Student: The target is an ArsR/SmtB family metalloregulator, a transcription factor from Pseudonocardiaceae: MPAPSSHHAIDPELVDKALAGLGDREDVLDWAQRFAVLADPSRLTLLVCIHYAEDICVSDLAATAGMSETAVSQALRLLKAHGLVTARRSGRLMRYRLADETVHDLIHRVRPHPR

The starting design is a 66-residue minibinder: SMEELERKLKFLKGLQAGAKIFLRQLEAKGEKSEEDRAFMRLIRRFLPVFAESISETRDEMEELAQ

This is the structural model for those sequences.
């Protein structure tokens, strides 16, 4: 599956017309893209898993989320690029956590509750 | 610190703006797919959270300025 941001791609011309008077167009497109990265079912699942685990490697995250390690790695690179997670090296493994308290609080408030 | 709160506010307002842009685009769309409707539901889940977090952050900034 392509990145969810691609099938919710922003039409720059429509954005410009709809938001005339809001200032810098590039800032608006960046903000819209960041939201699109955040608002994807698979990526939200990962963020919720990381919220509970607090510090987790790719293989454990893949097992918990029910995703392939390749899909998880690709999603984590995108999430990291947009400031939603950070990575640290722990021995031979890369471990992930939510980027800061702002992201942590946001995920805490939006997280789905399992039945 | 005020600097940390300002960064938090900018981040949250950016996400809110992004969410509003997508909702506006989807509402203007003539035919909406099931995927479009699912995305609209996610946006509507986020918007009150952004609004609440922004309000709380502004309150904290106001208290710090006093």
């Amino acid at each position: 599956m392509p990145a969810p941001s691609s099938h919710h791609a922003i039409d720059p011309e429509l954005v410009d017309k709809a938001l005339a008077g809001l200032g810098d167009r590039e800032d608006v497109l960046d903000w819209a893209q960041r939201f699109a990265v955040l608002a994807d079912p698979s990526r939200l699942t990962l963020l919720v898993c990381i919220h509970y685990a607090e510090d987790i490697c790719v293989s454990d995250l893949a097992a918990t989320a029910g995703m392939s390690e390749t899909a998880v790695s690709q999603a984590l690179r995108l999430l990291k690029a947009h400031g939603l997670v950070t990575a640290r090296r722990s021995g031979r493994l890369m471990r992930y956590r939510l980027a800061d308290e702002t992201v942590h609080d946001l995920i805490h408030r939006v997280r789905p509750h399992p039945r | 610190s005020m600097e940390e709160l300002e960064r938090k506010l900018k981040f949250l307002k950016g996400l809110q703006a992004g969410a509003k842009i997508f909702l506006r685009q989807l509402e203007a769309k003539g035919e909406k797919s099931e995927e479009d409707r699912a995305f609209m539901r996610l946006i509507r889940r986020f918007l009150p959270v952004f609004a609440e977090s922004i309000s709380e952050t502004r309150d904290e900034m106001e208290e710090l300025a006093q």

How does it sit?

Tutor: Structures and binding outcomes here are all predictions, with no experiment behind them. Two binder helices cover a largely hydrophobic patch. On the first, Leu15, Ala19 and Phe22 meet target Phe35. On the second, Phe39, Ile43, Phe46 and Phe50 surround that same ring, while Glu52 and Glu56 form salt bridges with target Arg109. Each round mutates the reference, the best binder so far.

Student: Are alanine 19 to phenylalanine, phenylalanine 22 to tyrosine, arginine 24 to tyrosine and glutamate 52 to asparagine likely to make the binder stickier?

Tutor: No, likely far less sticky, with no reliable placement. A ring at 19 may crowd target Phe35, and Asn52 lacks the charge that paired with target Arg109.

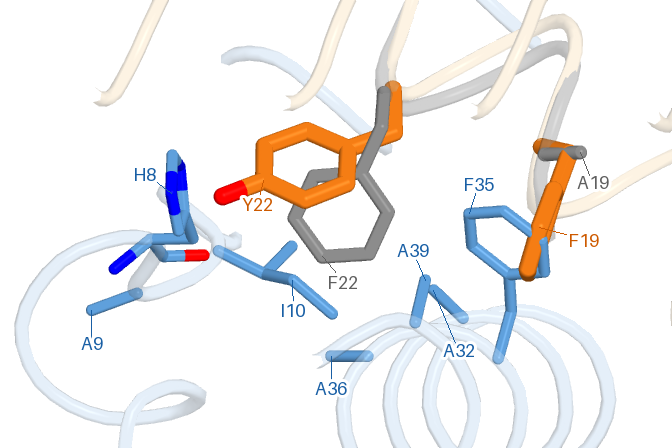
Phenylalanine 22 to tyrosine and alanine 19 to phenylalanine near target Ala32 and Phe35, with old side chains gray, new ones orange and the target blue. In every panel, a dashed line is a polar contact in that particular model; the text follows the consensus of the predictions, so the two can differ.

Student: With leucine 15 to isoleucine, alanine 17 to valine, phenylalanine 22 to methionine and arginine 45 to glutamate, is binding stronger or weaker?

Tutor: Much weaker, the prediction says, and the pose is uncertain. Arg45 hydrogen-bonded to the backbone of target Val110 and Arg111; glutamate cannot donate such bonds, which may contribute.

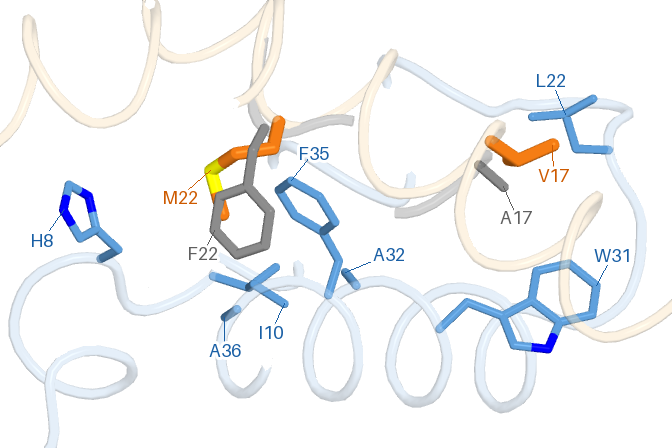
Phenylalanine 22 to methionine and alanine 17 to valine near target Trp31 and Phe35.

Student: Does affinity rise or fall with glutamine 25 to valine and phenylalanine 39 to tyrosine?

Tutor: Predicted affinity falls sharply. Phe39 lay against target His8, Phe35 and Ala39, while Gln25 was peripheral. Without a trustworthy pose, the cause stays open.

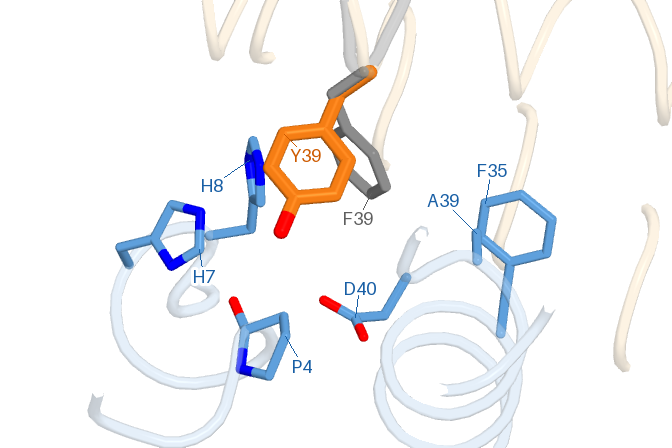
Phenylalanine 39 to tyrosine near target His8, Phe35 and Ala39.

Student: Would glutamate 35 to asparagine and valine 49 to alanine make it stickier?

Tutor: No, likely far less sticky, with no dependable pose. Glu35 touched target His7, and Val49 covered target Arg109 and Val110. Shorter side chains might loosen this particular fit.

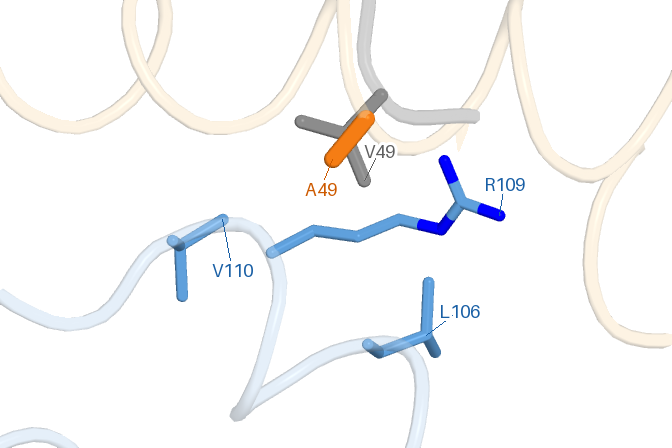
Valine 49 to alanine near target Arg109 and Val110.

Student: Is the variant with isoleucine 43 to methionine and valine 49 to glutamine stronger or weaker?

Tutor: Far weaker in the model, which cannot place it securely. Flexible methionine replaces a branched contact with target Phe35, and polar glutamine may suit target Val110 poorly.

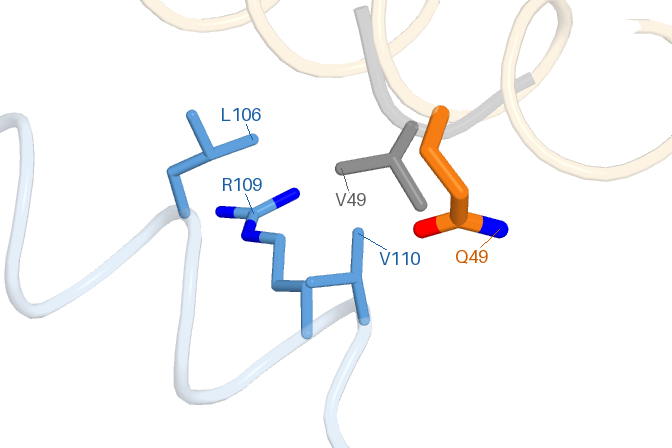
Valine 49 to glutamine near target Leu106 and Val110.

Student: Explain how affinity responds to lysine 8 to methionine, glutamate 35 to phenylalanine, aspartate 36 to serine and phenylalanine 46 to leucine.

Tutor: Computed affinity drops steeply, and no clear pose emerges. Phe46 filled the space among target Phe35, Leu38, Ala39, Leu44 and Val110. Leucine may underfill it, though nothing isolates that mutation.

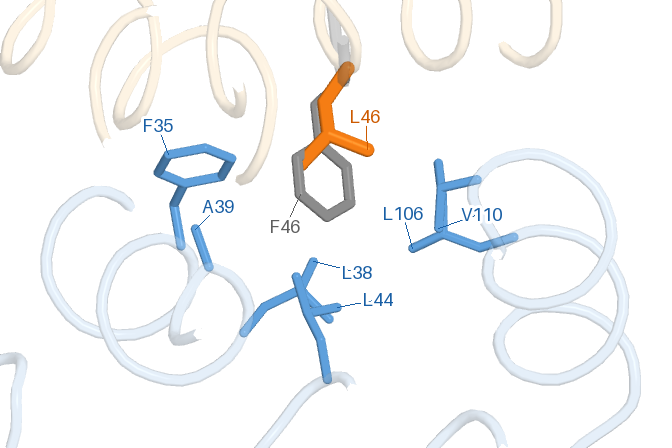
Phenylalanine 46 to leucine near target Phe35, Leu38 and Leu44.

Student: Should phenylalanine 11 to methionine, glutamate 35 to arginine, leucine 42 to isoleucine and phenylalanine 46 to histidine increase stickiness?

Tutor: No, expect a large decrease, with the docking unresolved. Phe11 leaned on target Arg34 and Thr102, and histidine may be too polar for Phe46's greasy pocket.

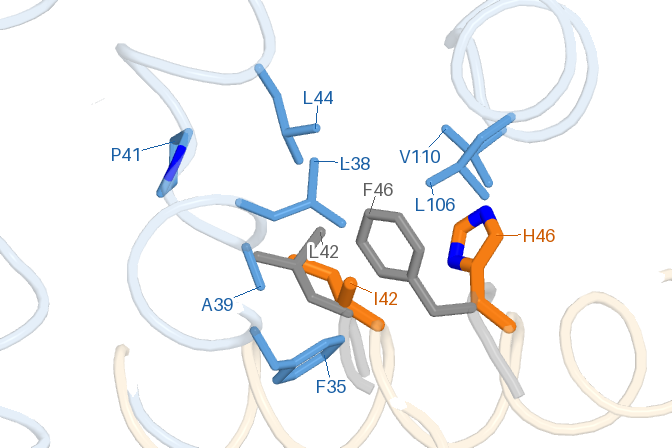
Phenylalanine 46 to histidine and leucine 42 to isoleucine near target Leu38 and Leu44.

Student: Do phenylalanine 22 to valine and serine 53 to methionine give a stronger or weaker binder?

Tutor: A much stronger one, by prediction, and it becomes the reference. Ser53 only grazed the target, whereas Met53 lies along target Asp105, Leu106 and Arg109. Val22 gives up Phe22's broad contacts and just brushes target Ala32 and Phe35, while binder Phe11 and Leu15 reach target Trp31. Perhaps less bulk lets the helix resettle as methionine adds coverage, but their contributions cannot be separated.

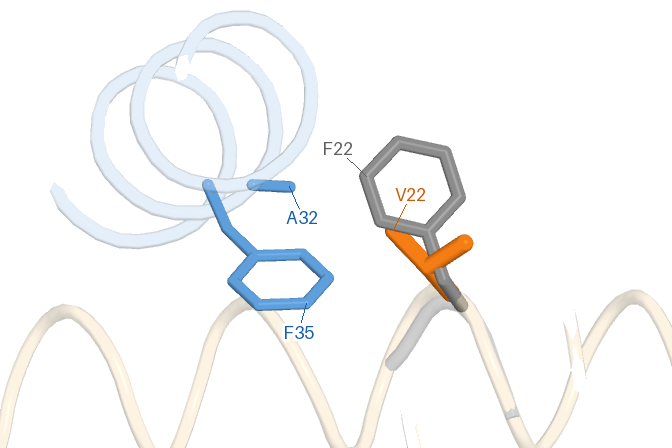
Phenylalanine 22 to valine near target Ala32 and Phe35.

Student: Is affinity gained or lost with phenylalanine 39 to arginine, leucine 42 to isoleucine, isoleucine 43 to threonine and serine 55 to proline?

Tutor: Gained, in the prediction, so all carry forward into the new reference. Arg39 trades contact with target Ala39 for a salt bridge to target Asp40, despite the positive target Arg43 nearby. Ile42 adds target Pro41 to its neighbors, Thr43 keeps target Phe35, and Pro55 makes no lasting contact. The bridge and added packing are plausible contributors.

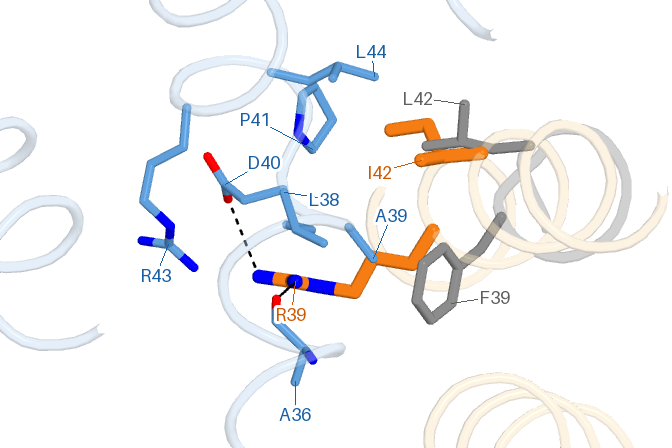
Leucine 42 to isoleucine and phenylalanine 39 to arginine near target Asp40, Pro41 and Arg43.

Student: Are lysine 13 to asparagine, arginine 24 to leucine, alanine 38 to isoleucine and phenylalanine 50 to tryptophan likely to make it stickier?

Tutor: No, likely less sticky. Leu24 reaches target Leu14, Ile38 meets target Pro41, and Trp50 retains target Phe35 and Leu106. Asn13 loses only faint contacts, so the contacts leave this decline unexplained.

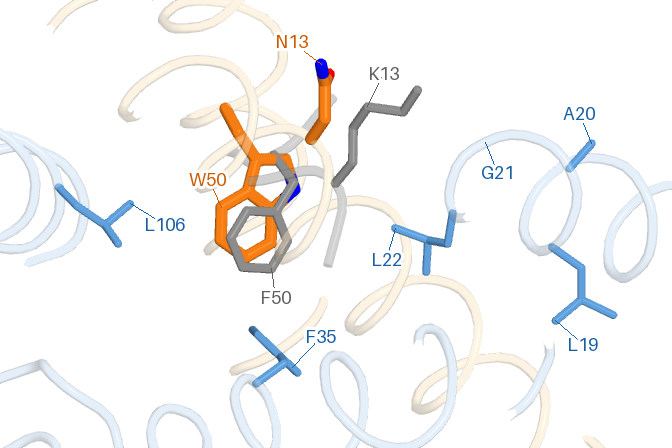
Phenylalanine 50 to tryptophan and lysine 13 to asparagine, with target Leu22, Phe35 and Leu106.

Student: Is binding stronger or weaker after lysine 13 to arginine, glycine 14 to valine, leucine 15 to tyrosine and phenylalanine 46 to histidine?

Tutor: Far weaker, as modelled. Val14 meets target Trp31, but Tyr15 and Phe11 lose it, and His46 loses target Leu44 and Leu106. The hydrophobic center seems less well filled.

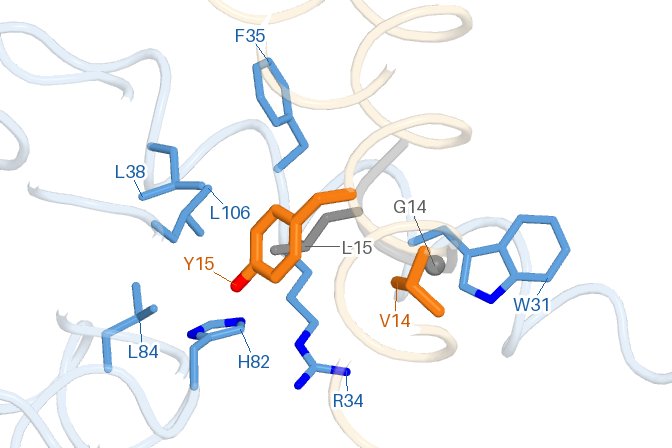
Leucine 15 to tyrosine and glycine 14 to valine near target Trp31 and Arg34.

Student: What happens to affinity with lysine 20 to alanine, glutamate 27 to leucine, alanine 38 to phenylalanine and phenylalanine 46 to glutamine?

Tutor: A large loss is predicted, with no credible pose. Among these binder residues only Phe46 made substantial contact, so a polar amide in its pocket is the leading suspect.

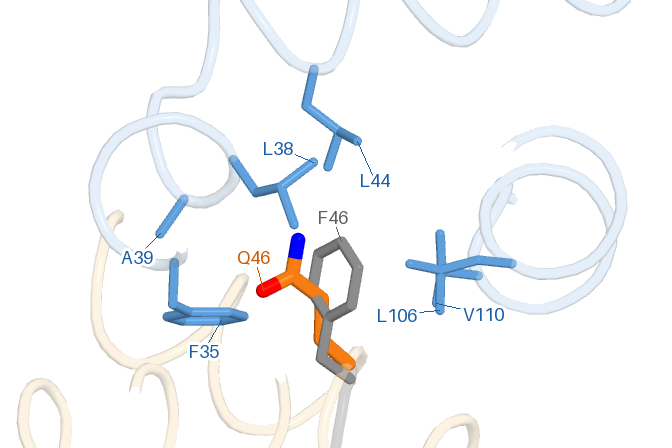
Phenylalanine 46 to glutamine near target Phe35, Leu44 and Leu106.

Student: Would lysine 13 to tyrosine and alanine 19 to valine make it stickier?

Tutor: No, likely less sticky. Tyr13 finds no stable partner. Val19 still touches target Phe35, but binder Phe50 loses that ring, suggesting that extra bulk at 19 disturbs the fit.

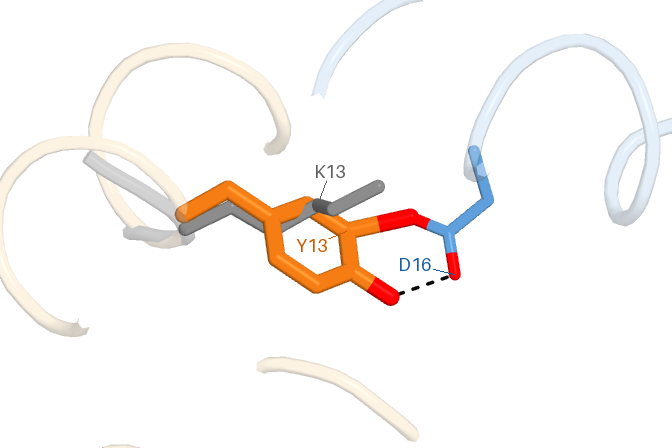
Lysine 13 to tyrosine, with target Asp16.

Student: Do phenylalanine 11 to methionine, glycine 14 to serine, phenylalanine 46 to valine and valine 49 to threonine strengthen or weaken binding?

Tutor: They greatly weaken predicted binding. Ser14 touches target Trp31, but Met11 loses it, and Val46 no longer reaches target Leu38, Leu44 or Leu106. Thr49 keeps its neighbors, while Glu52's salt bridge disappears. Removing the rings probably leaves gaps.

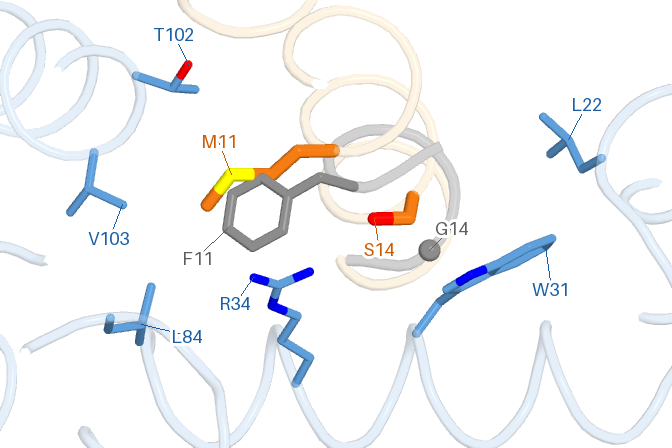
Phenylalanine 11 to methionine and glycine 14 to serine near target Trp31 and Thr102.

Student: Explain whether glutamine 16 to arginine, glutamate 35 to asparagine, valine 49 to alanine and arginine 58 to glutamine gain or lose affinity.

Tutor: Neither; predicted affinity is about conserved, and the reference stands. Asn35 removes a negative charge near target Asp40, Ala49 only skims target Arg109 and Val110, and the others remain out of contact. That same pair fared badly in the starting design, so the surrounding sequence seems to matter.

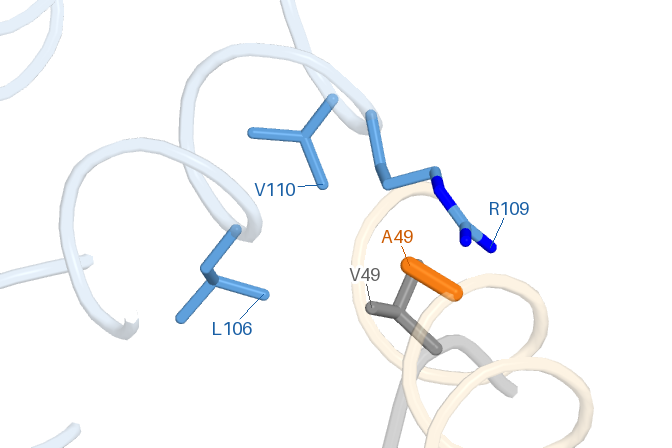
Valine 49 to alanine near target Leu106, Arg109 and Val110.

Student: Are lysine 10 to threonine, alanine 17 to glycine, arginine 24 to asparagine and arginine 39 to tyrosine likely to add stickiness?

Tutor: No, it is likely unchanged, so the reference stays. Tyr39 replaces the salt bridge with a hydrogen bond to target Asp40 and rests against target Ala39 and Pro41, while Asn24 meets target Leu14. A charge at 39 appears dispensable here.

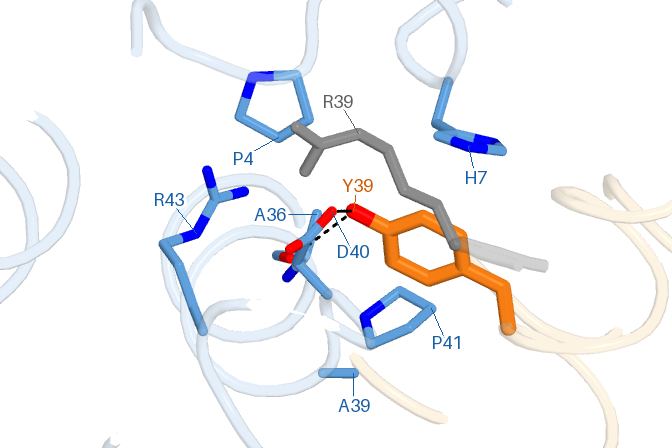
Arginine 39 to tyrosine near target Ala39, Asp40 and Pro41.

Student: Is it stronger or weaker with alanine 19 to leucine, isoleucine 21 to alanine, isoleucine 42 to leucine and glutamate 56 to tyrosine?

Tutor: Much weaker by prediction, without a settled pose. Leu19 may crowd target Phe35, Ala21 shortens the side chain that met target Val28 and Ala32, and Tyr56 cannot salt-bridge to target Arg109.

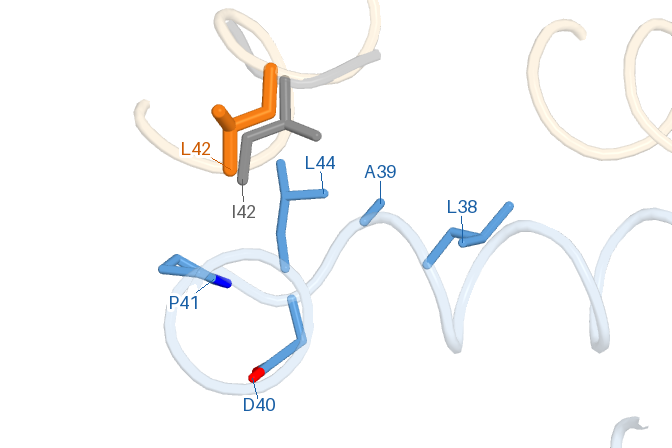
Isoleucine 42 to leucine near target Ala39, Pro41 and Leu44.

Student: Does affinity rise or fall with leucine 15 to tryptophan, threonine 43 to isoleucine, methionine 53 to aspartate and glutamate 56 to aspartate?

Tutor: Computed affinity falls a long way. Trp15 reaches further, to target Leu84 and Leu106, but binder Phe11 loses target Val103. Asp53 bridges to target Arg109 while abandoning methionine's packing, and the shorter Asp56 loses its bridge. A relocated charge pair may be poor compensation for that packing.

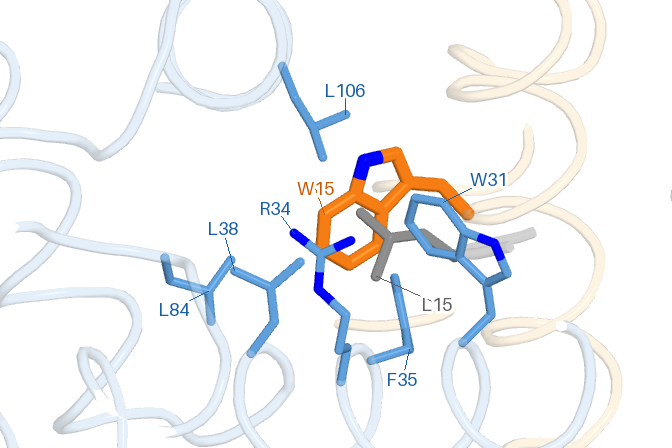
Leucine 15 to tryptophan near target Trp31, Leu84 and Leu106.

Student: Would phenylalanine 11 to tyrosine, alanine 17 to valine, valine 22 to isoleucine and valine 49 to alanine make it stickier?

Tutor: No, likely about the same. Tyr11 keeps target Trp31 but loses target Val103, and Ala49 loosens its hold. Val17 gains target Ala18 and Leu22, and Ile22 adds target Ala36. These shifts may offset one another.

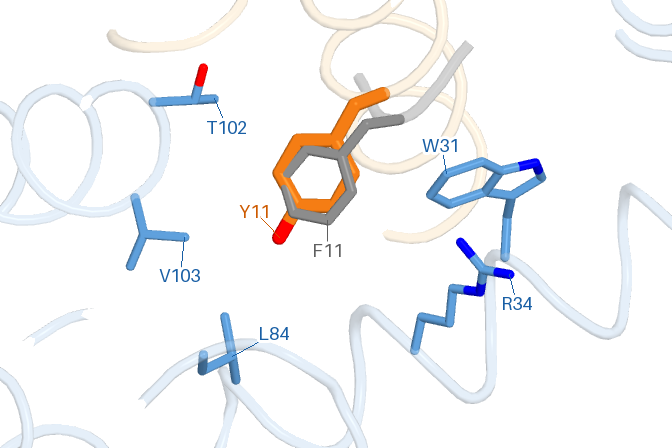
Phenylalanine 11 to tyrosine near target Trp31, Thr102 and Val103.

Student: Which design is best overall?

Tutor: The one carrying Val22, Arg39, Ile42, Thr43, Met53 and Pro55, predicted to bind far better than the start, with a confidently modelled interface: SMEELERKLKFLKGLQAGAKIVLRQLEAKGEKSEEDRARMRITRRFLPVFAEMIPETRDEMEELAQ

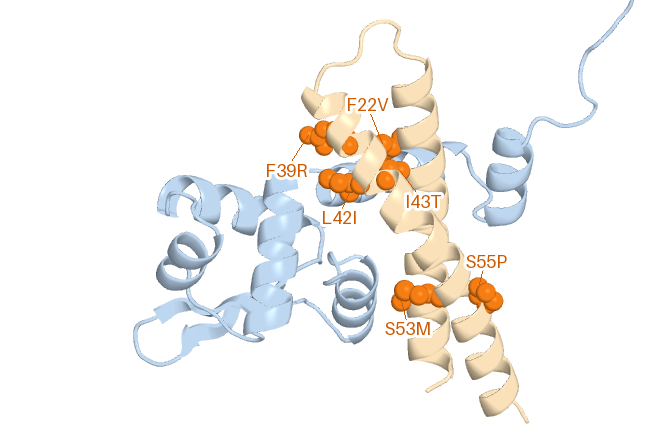
The final complex, with the target pale blue, the binder pale orange and side chains differing from the start as orange spheres.

Student: What does this target want from a binder?

Tutor: The predictions favor a close hydrophobic fit around target Phe35, extending to its Trp31, Leu38, Leu44 and Leu106. On the binder, that means phenylalanine at 46 and 50, leucine at 15, an aromatic ring at 11, small alanine at 19, and valine or isoleucine at 22. Ile21, Ile42 and Met53 extend the packing.

At the rim, they favor arginine or tyrosine at 39 facing target Asp40, Arg45 bonding to the target backbone, and Glu52 and Glu56 beside target Arg109. They disfavor smaller or polar residues at 46, extra bulk at 15 or 19, and aspartate at 53. Since mutations always came in groups, each preference is an inference.